# Editing a minibinder against the recombinase XerD

The target is XerD from an uncultured Acetatifactor species, a tyrosine recombinase of the family that cuts and rejoins DNA. The sequence used here may be a single domain of the protein.

Target sequence: MKTTDFAECLTAFLKIYLSSRNMSENTVKSYRDTFKLILVFSEEQYHISAERLTLEKFNSDFIENFLMWLNTNRDNSVSTQNQRLAAIHAFIHYIKTRKPEYLFQNQRILEISSLRQPQPELAYLTAETVKSVIAEISMTTRFGRRDAVLLSLLYDSAARVQELTDLRVRDVRLVKPYTVTLTGKGNKARTVPISTNMAEILKSYIKENHLSVNEKLDYPLFFNHQRHKMTRAGIA

The site lies near the target's N-terminus, on helices and adjoining loops that mix nonpolar and charged side chains. The binder has 69 residues and begins without a reliably modelled position on the target.

Starting binder: MRRSRQASNMIEILEFFLEMSPYVSVEQMEEALREAEEASRGLSPEDRRIVNRVLRRFRRRLREMKREQ

Co-folded model of the target and the binder:
Amino acid sequence: MKTTDFAECLTAFLKIYLSSRNMSENTVKSYRDTFKLILVFSEEQYHISAERLTLEKFNSDFIENFLMWLNTNRDNSVSTQNQRLAAIHAFIHYIKTRKPEYLFQNQRILEISSLRQPQPELAYLTAETVKSVIAEISMTTRFGRRDAVLLSLLYDSAARVQELTDLRVRDVRLVKPYTVTLTGKGNKARTVPISTNMAEILKSYIKENHLSVNEKLDYPLFFNHQRHKMTRAGIA
Amino acid sequence: MRRSRQASNMIEILEFFLEMSPYVSVEQMEEALREAEEASRGLSPEDRRIVNRVLRRFRRRLREMKREQ
């Protein structure tokens, strides 16, 4: 059985981590998962089986098409795509000095930039920028104040927008310790601490919207004009 | 906390080698086995039990590959 130079280099690269105590479990898992996906992509889109994939074919065009394939066919998260690119760059750094015949090809792969962040623009802003955006929201209307509270919580909790639109009044704890309970992908709930300042903001919001009574515990915390939970499009 | 970082890394990599086994040489699989066996000597008894389950699968696959040569 012939082994390609890609397979030889990949196995040599991954062997380094068999005894590693310093590499996080998530990093090694990310590397393994990335190269498994690359083999799937190569077979499905290029009709190149793993036994025929060479370093010559593992070029910048191939990598850019792989990243596009991930966006279209798998996970649409830019954060995940940046993790995949990081794994590829780690592999390229490993082979650079060992395979000088691919110097220009490998340099072009290293020049592929990180994609834009996939999170809502609001979640990545600095504290000063978030304050600036909130200051531009009209505080004279009930929905303007709602939007300001939503943006504040998005920043304070580092939640995804969908997780906040799914929040119910019962999911917010406004006695110490102050927390919110978020339900993420796969219906996995997590409880996240919030600041005292954020808790005071939420107390005022709940009072203003008459949400403090027990029969409203299952109501959406953030709702539209018709008292339904907000959609992701309505927030964007 | 159920297993050490080293044991988890070993399992992930050994499982990937098993998946790659149709495409890699017997010598590459043997080298990976030697390194994994050496690294496993430093593991706790519980971690070594978990890793040994993967190593048994790895040794079985390696024997199968040698018969196919």

All structures and binding effects here are computed, not measured. Each variant is made from, and compared with, the best design so far, called the parent.

## Y23I

Introducing Y23I raises the binder's predicted affinity. The complex now has a well-defined arrangement, in which Ile23, on the binder's first helix, rests against target Ala7, Ala50 and Glu51 and forms a backbone hydrogen bond to target Thr3. A compact aliphatic side chain probably suits this spot better than a phenol ring. This variant becomes the parent.

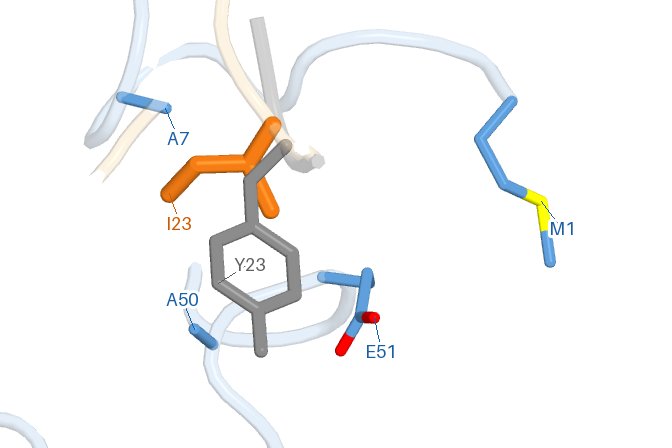
Y23I, with the old side chain gray, the new one orange, and target Met1, Ala7, Ala50 and Glu51 blue. Only one of the repeated predictions is pictured each time, with dashes for its possible hydrogen bonds; the text follows the consensus of the predictions, so the two can differ.

## M10L

If M10L is introduced, the predicted verdict is a severe impairment. In the parent, first-helix Met10 lies against target Leu18, but the variant has no dependable docked position. Both side chains are hydrophobic, so shape may be the issue: branched leucine cannot bend as methionine does. Met10 stays.

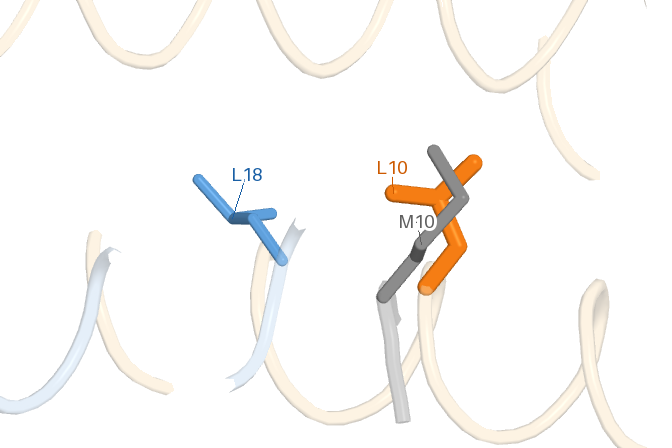
M10L beside target Leu18.

## F17G + V24F

Computed against the parent, F17G + V24F is strongly negative for binding. Binder Phe17, in the first helix, had covered target Thr11 and Lys15, while Val24, in the following loop, met Thr11. The variant's placement becomes uncertain. Glycine removes a packing surface and tends to weaken helices, and phenylalanine may crowd the loop. Either could be responsible, and neither is kept.

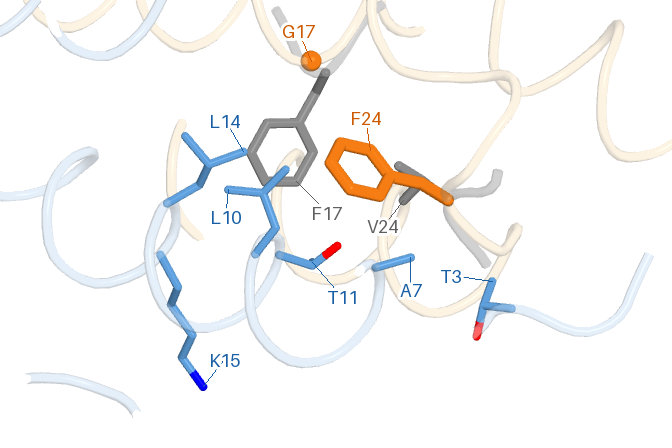
F17G + V24F near target Thr3, Ala7, Leu10, Thr11, Leu14 and Lys15.

## R2K + I23H + S25A + E35D

Upon R2K + I23H + S25A + E35D, the complex is predicted to form less readily. No clear binding arrangement remains. Of the binder's loop residues, Arg2 had no lasting contact and Ser25 only grazed target Thr3, whereas second-helix Glu35 formed a salt bridge with target Lys15. Putting polar histidine in Ile23's snug position is a plausible cause, though the edits cannot be separated. The parent stands.

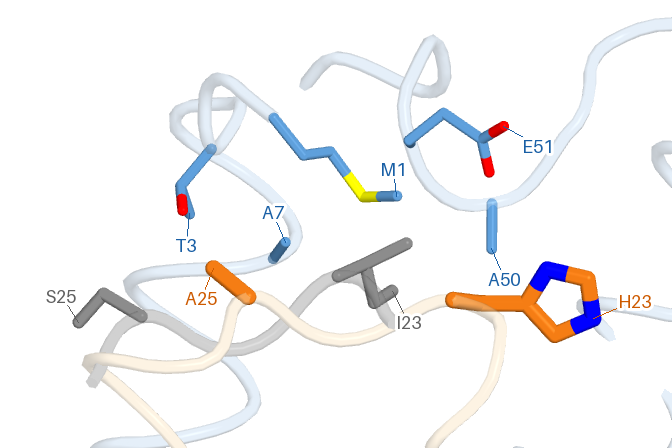
I23H and S25A near target Met1, Thr3, Ala7, Ala50 and Glu51.

## E35Q

When it comes to E35Q alone, predicted binding gets much worse. Binder Glu35 both leans on target Lys15 and pairs with its positive charge. Glutamine is nearly the same size but neutral, and the model can no longer place the binder with confidence. This points to the charge as the important feature, and Glu35 is retained.

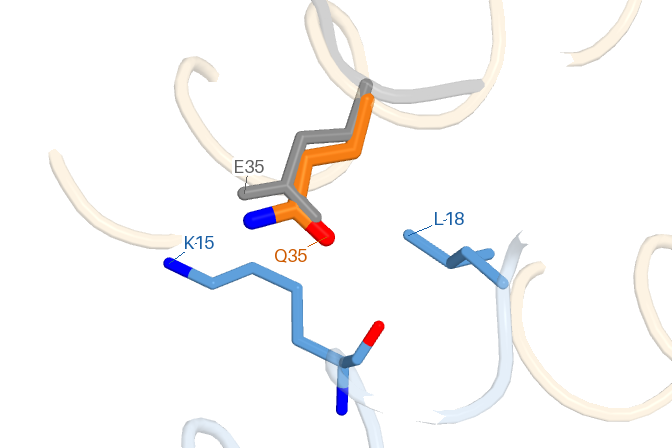
E35Q laid onto the parent's pose, beside target Lys15 and Leu18.

## E12V

Introducing E12V greatly raises predicted affinity. First-helix Glu12 had touched target Lys29 and formed a salt bridge with target Arg32. Val12 gives up the bridge but nestles against both residues and target Val28. Elsewhere, binder Phe17 gains contact with target Leu14, and binder Gln6 loses a hydrogen bond to target Arg21.

Lysine and arginine have long hydrocarbon stems, and burying these together with Val28 probably outweighs the charge pair. This variant is the new parent.

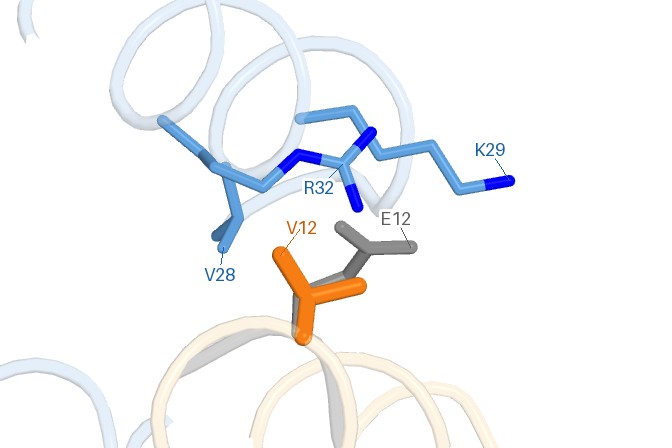
E12V among target Val28, Lys29 and Arg32.

## V12Q + Q28K + E35Q + A39S

If V12Q + Q28K + E35Q + A39S is introduced, a large impairment is expected. The docking becomes unreliable, and Val12 gives way to a polar residue. On the binder's second helix, Gln28 had hydrogen-bonded to the backbone of target Glu8 and touched Thr11, and Ala39 had rested on target Ser19. E35Q was damaging alone and may suffice to explain the result. None of these edits is kept.

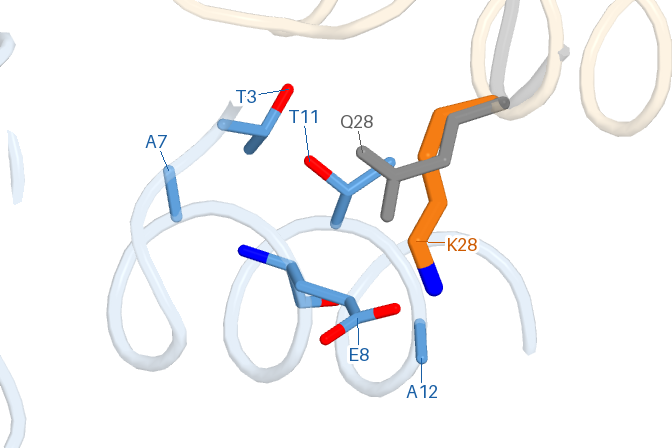
Q28K laid onto the parent's pose, near target Thr3, Ala7, Glu8, Thr11 and Ala12.

## L14Q

Compared with the parent, L14Q is computed to be sharply negative for binding. The binder's Leu14, a helical turn from Met10, shares its contact with target Leu18. With glutamine there, no convincing complex emerges, likely because a polar amide is costly to bury against leucine. The edit is dropped.

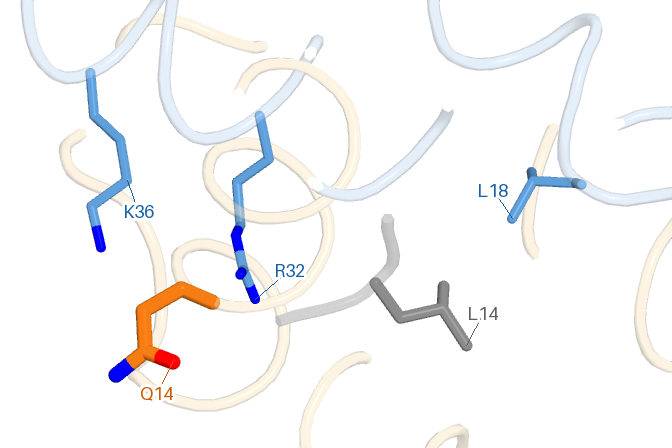
L14Q laid onto the parent's pose, with target Leu18, Arg32 and Lys36.

## V24I + A32V

Upon V24I + A32V, the modelled complex forms far more readily. Binder Val24 had only brushed target Thr3 and Thr11, whereas Ile24 sits firmly against Thr11. On the second helix, Val32 keeps alanine's contact with target Lys15 while offering more nonpolar surface. These modest enlargements may fill gaps, though neither can be credited alone. Both are carried forward.

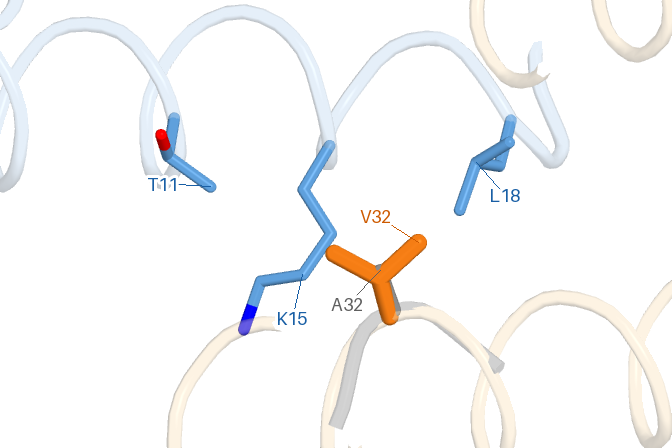
A32V near target Thr11, Lys15 and Leu18.

## I23F + G42S

With I23F + G42S, predicted binding gets far worse. Binder Phe23 still reaches target Ala50 and Glu51, but loses Ala7 and the backbone hydrogen bond to Thr3. Binder Ile24 and Gln28 both come away from target Thr11, and Gln28 swaps its hydrogen bond from target Glu8 to Thr3.

Second-helix Ser42 gains a hydrogen bond to target Arg21, which glycine barely reached, and binder Phe16 picks up target Leu10, but these do not compensate. The ring at position 23 may displace the neighbouring loop, consistent with the poorer result for tyrosine. The parent is unchanged.

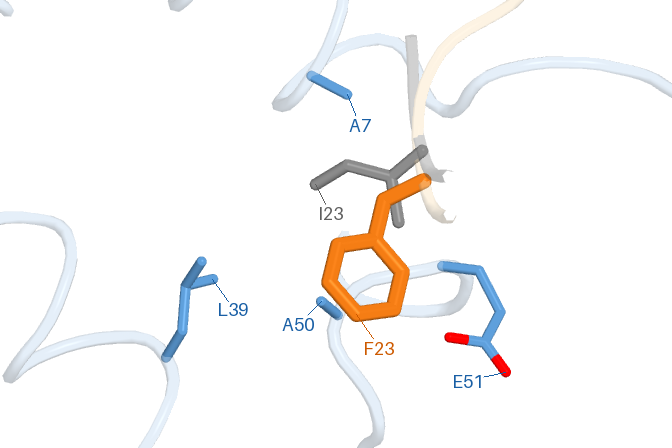
I23F among target Ala7, Leu39, Ala50 and Glu51.

## R5Y + L14S + E19Q + E35S

Introducing R5Y + L14S + E19Q + E35S lowers predicted affinity steeply. The binder's position is again unresolved. Its Arg5 had only skimmed the target from Arg21 to Glu25, but the other edits remove more: Leu14's hydrophobic contact with target Leu18, and the salt bridges from Glu19 to target Lys36 and from Glu35 to target Lys15. Earlier single edits make positions 14 and 35 the likely suspects. The variant is set aside.

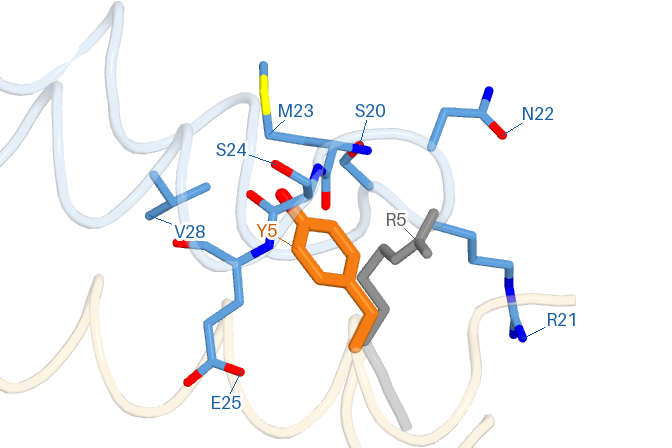
R5Y laid onto the parent's pose, near target Ser20 through Glu25 and Val28.

## R3L + F17L + M20I + P22Y

If R3L + F17L + M20I + P22Y is introduced, the predicted verdict is improvement. Binder positions 3, 20 and 22 previously made no consistent contact. Now Tyr22, late in the first helix, lies against target Ala50 and Glu51, Ile20 grazes target Leu10 and Leu39, and Leu3 in the N-terminal loop brushes target Glu25.

Binder Leu17 keeps target Thr11 but gives up phenylalanine's contacts with Leu14 and Lys15. Tyr22's added surface is a plausible source of the gain, though it is not tested alone. All of these edits enter the parent.

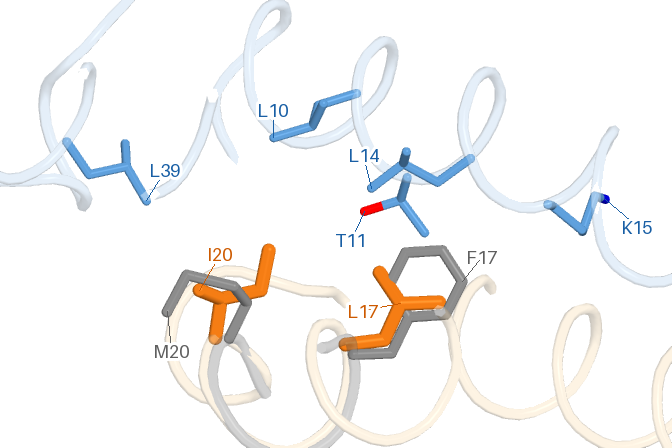
F17L and M20I near target Leu10, Thr11, Leu14, Lys15 and Leu39.

## R5H

Computed against the parent, R5H is essentially flat for binding. Early in the binder's first helix, Arg5 rests on target Met23 and Ser24, whereas His5 meets target Glu25 instead. One peripheral contact seems about as useful as the other, and Arg5 stays.

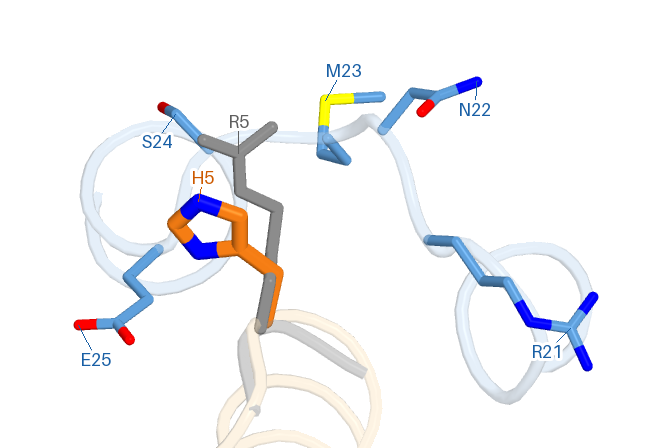
R5H beside target Arg21 through Glu25.

## I13M + E35D

Upon I13M + E35D, the complex is expected to form about as readily. First-helix Met13 keeps isoleucine's contacts with target Leu14, Tyr17 and Val28 but misses Leu18. Binder Asp35 preserves the salt bridge to target Lys15, supporting the idea that charge matters more than length here.

Elsewhere, binder Leu17 gains target Leu14, Arg5 leaves target Met23, and Glu31 trades its salt bridge with Lys15 for simple packing. These shifts appear to balance, and the parent remains.

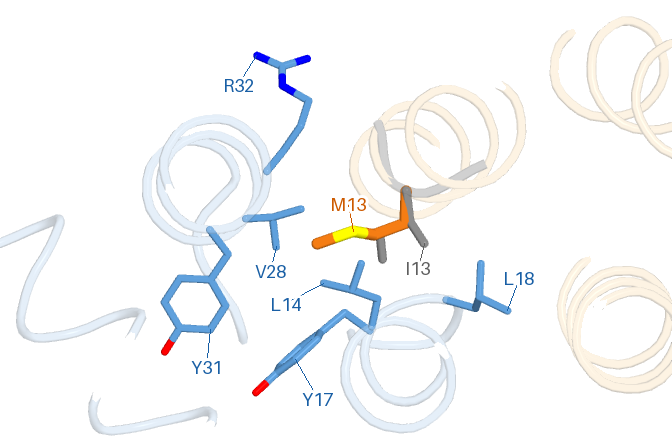
I13M among target Leu14, Tyr17, Leu18, Val28, Tyr31 and Arg32.

## E31M + E35D

As for E31M + E35D, predicted binding stays about where it was. On the binder's second helix, Met31 replaces a salt bridge to target Lys15 with nonpolar contact to the same residue, while Asp35 maintains its charge pairing. The acid at 31 therefore looks dispensable when position 35 supplies one. Neither edit is adopted.

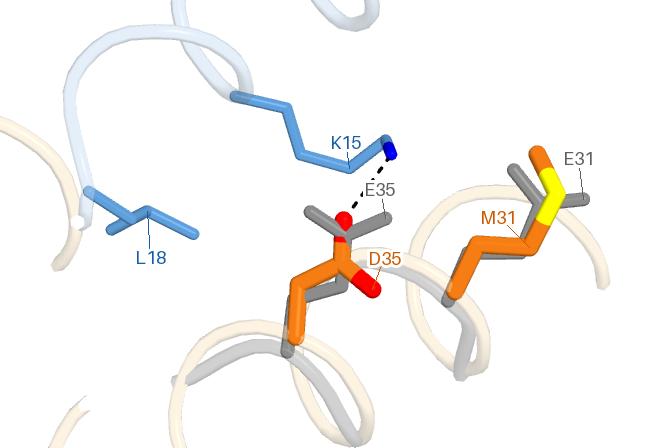
E31M + E35D beside target Lys15 and Leu18.

## The resulting design

The best design overall carries R3L + E12V + F17L + M20I + P22Y + Y23I + V24I + A32V. It is predicted to bind far better than the start, with a confidently modelled interface.

Final binder: MRLSRQASNMIVILEFLLEISYIISVEQMEEVLREAEEASRGLSPEDRRIVNRVLRRFRRRLREMKREQ

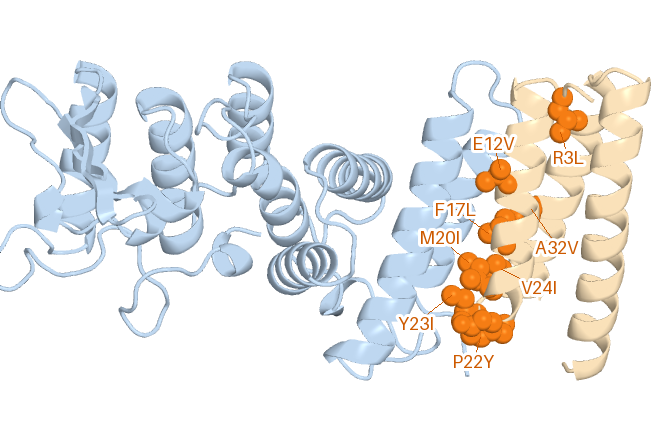
The final complex, with the target pale blue, the binder pale orange and side chains that differ from the start as orange spheres.

## What this target wants from a binder

The predictions favor a largely hydrophobic face on the binder's first helix. Met10 and Leu14 meet target Leu18, Ile13 and Phe16 share target Leu14, and Val12 lies against target Val28 and the stems of Lys29 and Arg32. Near the loop, they favor Ile23 against target Ala7, Ala50 and Glu51. Binder Tyr22 beside it, Ile24 on target Thr11 and Val32 on target Lys15 also feature, though each arrived with other edits.

For charge, the predictions favor an acid at binder position 35, either glutamate or aspartate, facing target Lys15. Binder Glu19 also pairs with target Lys36, but its value is not isolated. Positions 5 and 31 appear more tolerant.

The models argue against neutralizing position 35, placing polar residues at 12 or 14, or swapping Met10 for leucine. With less certainty, they also disfavor aromatic rings at 23 and the combination of glycine at 17 with phenylalanine at 24.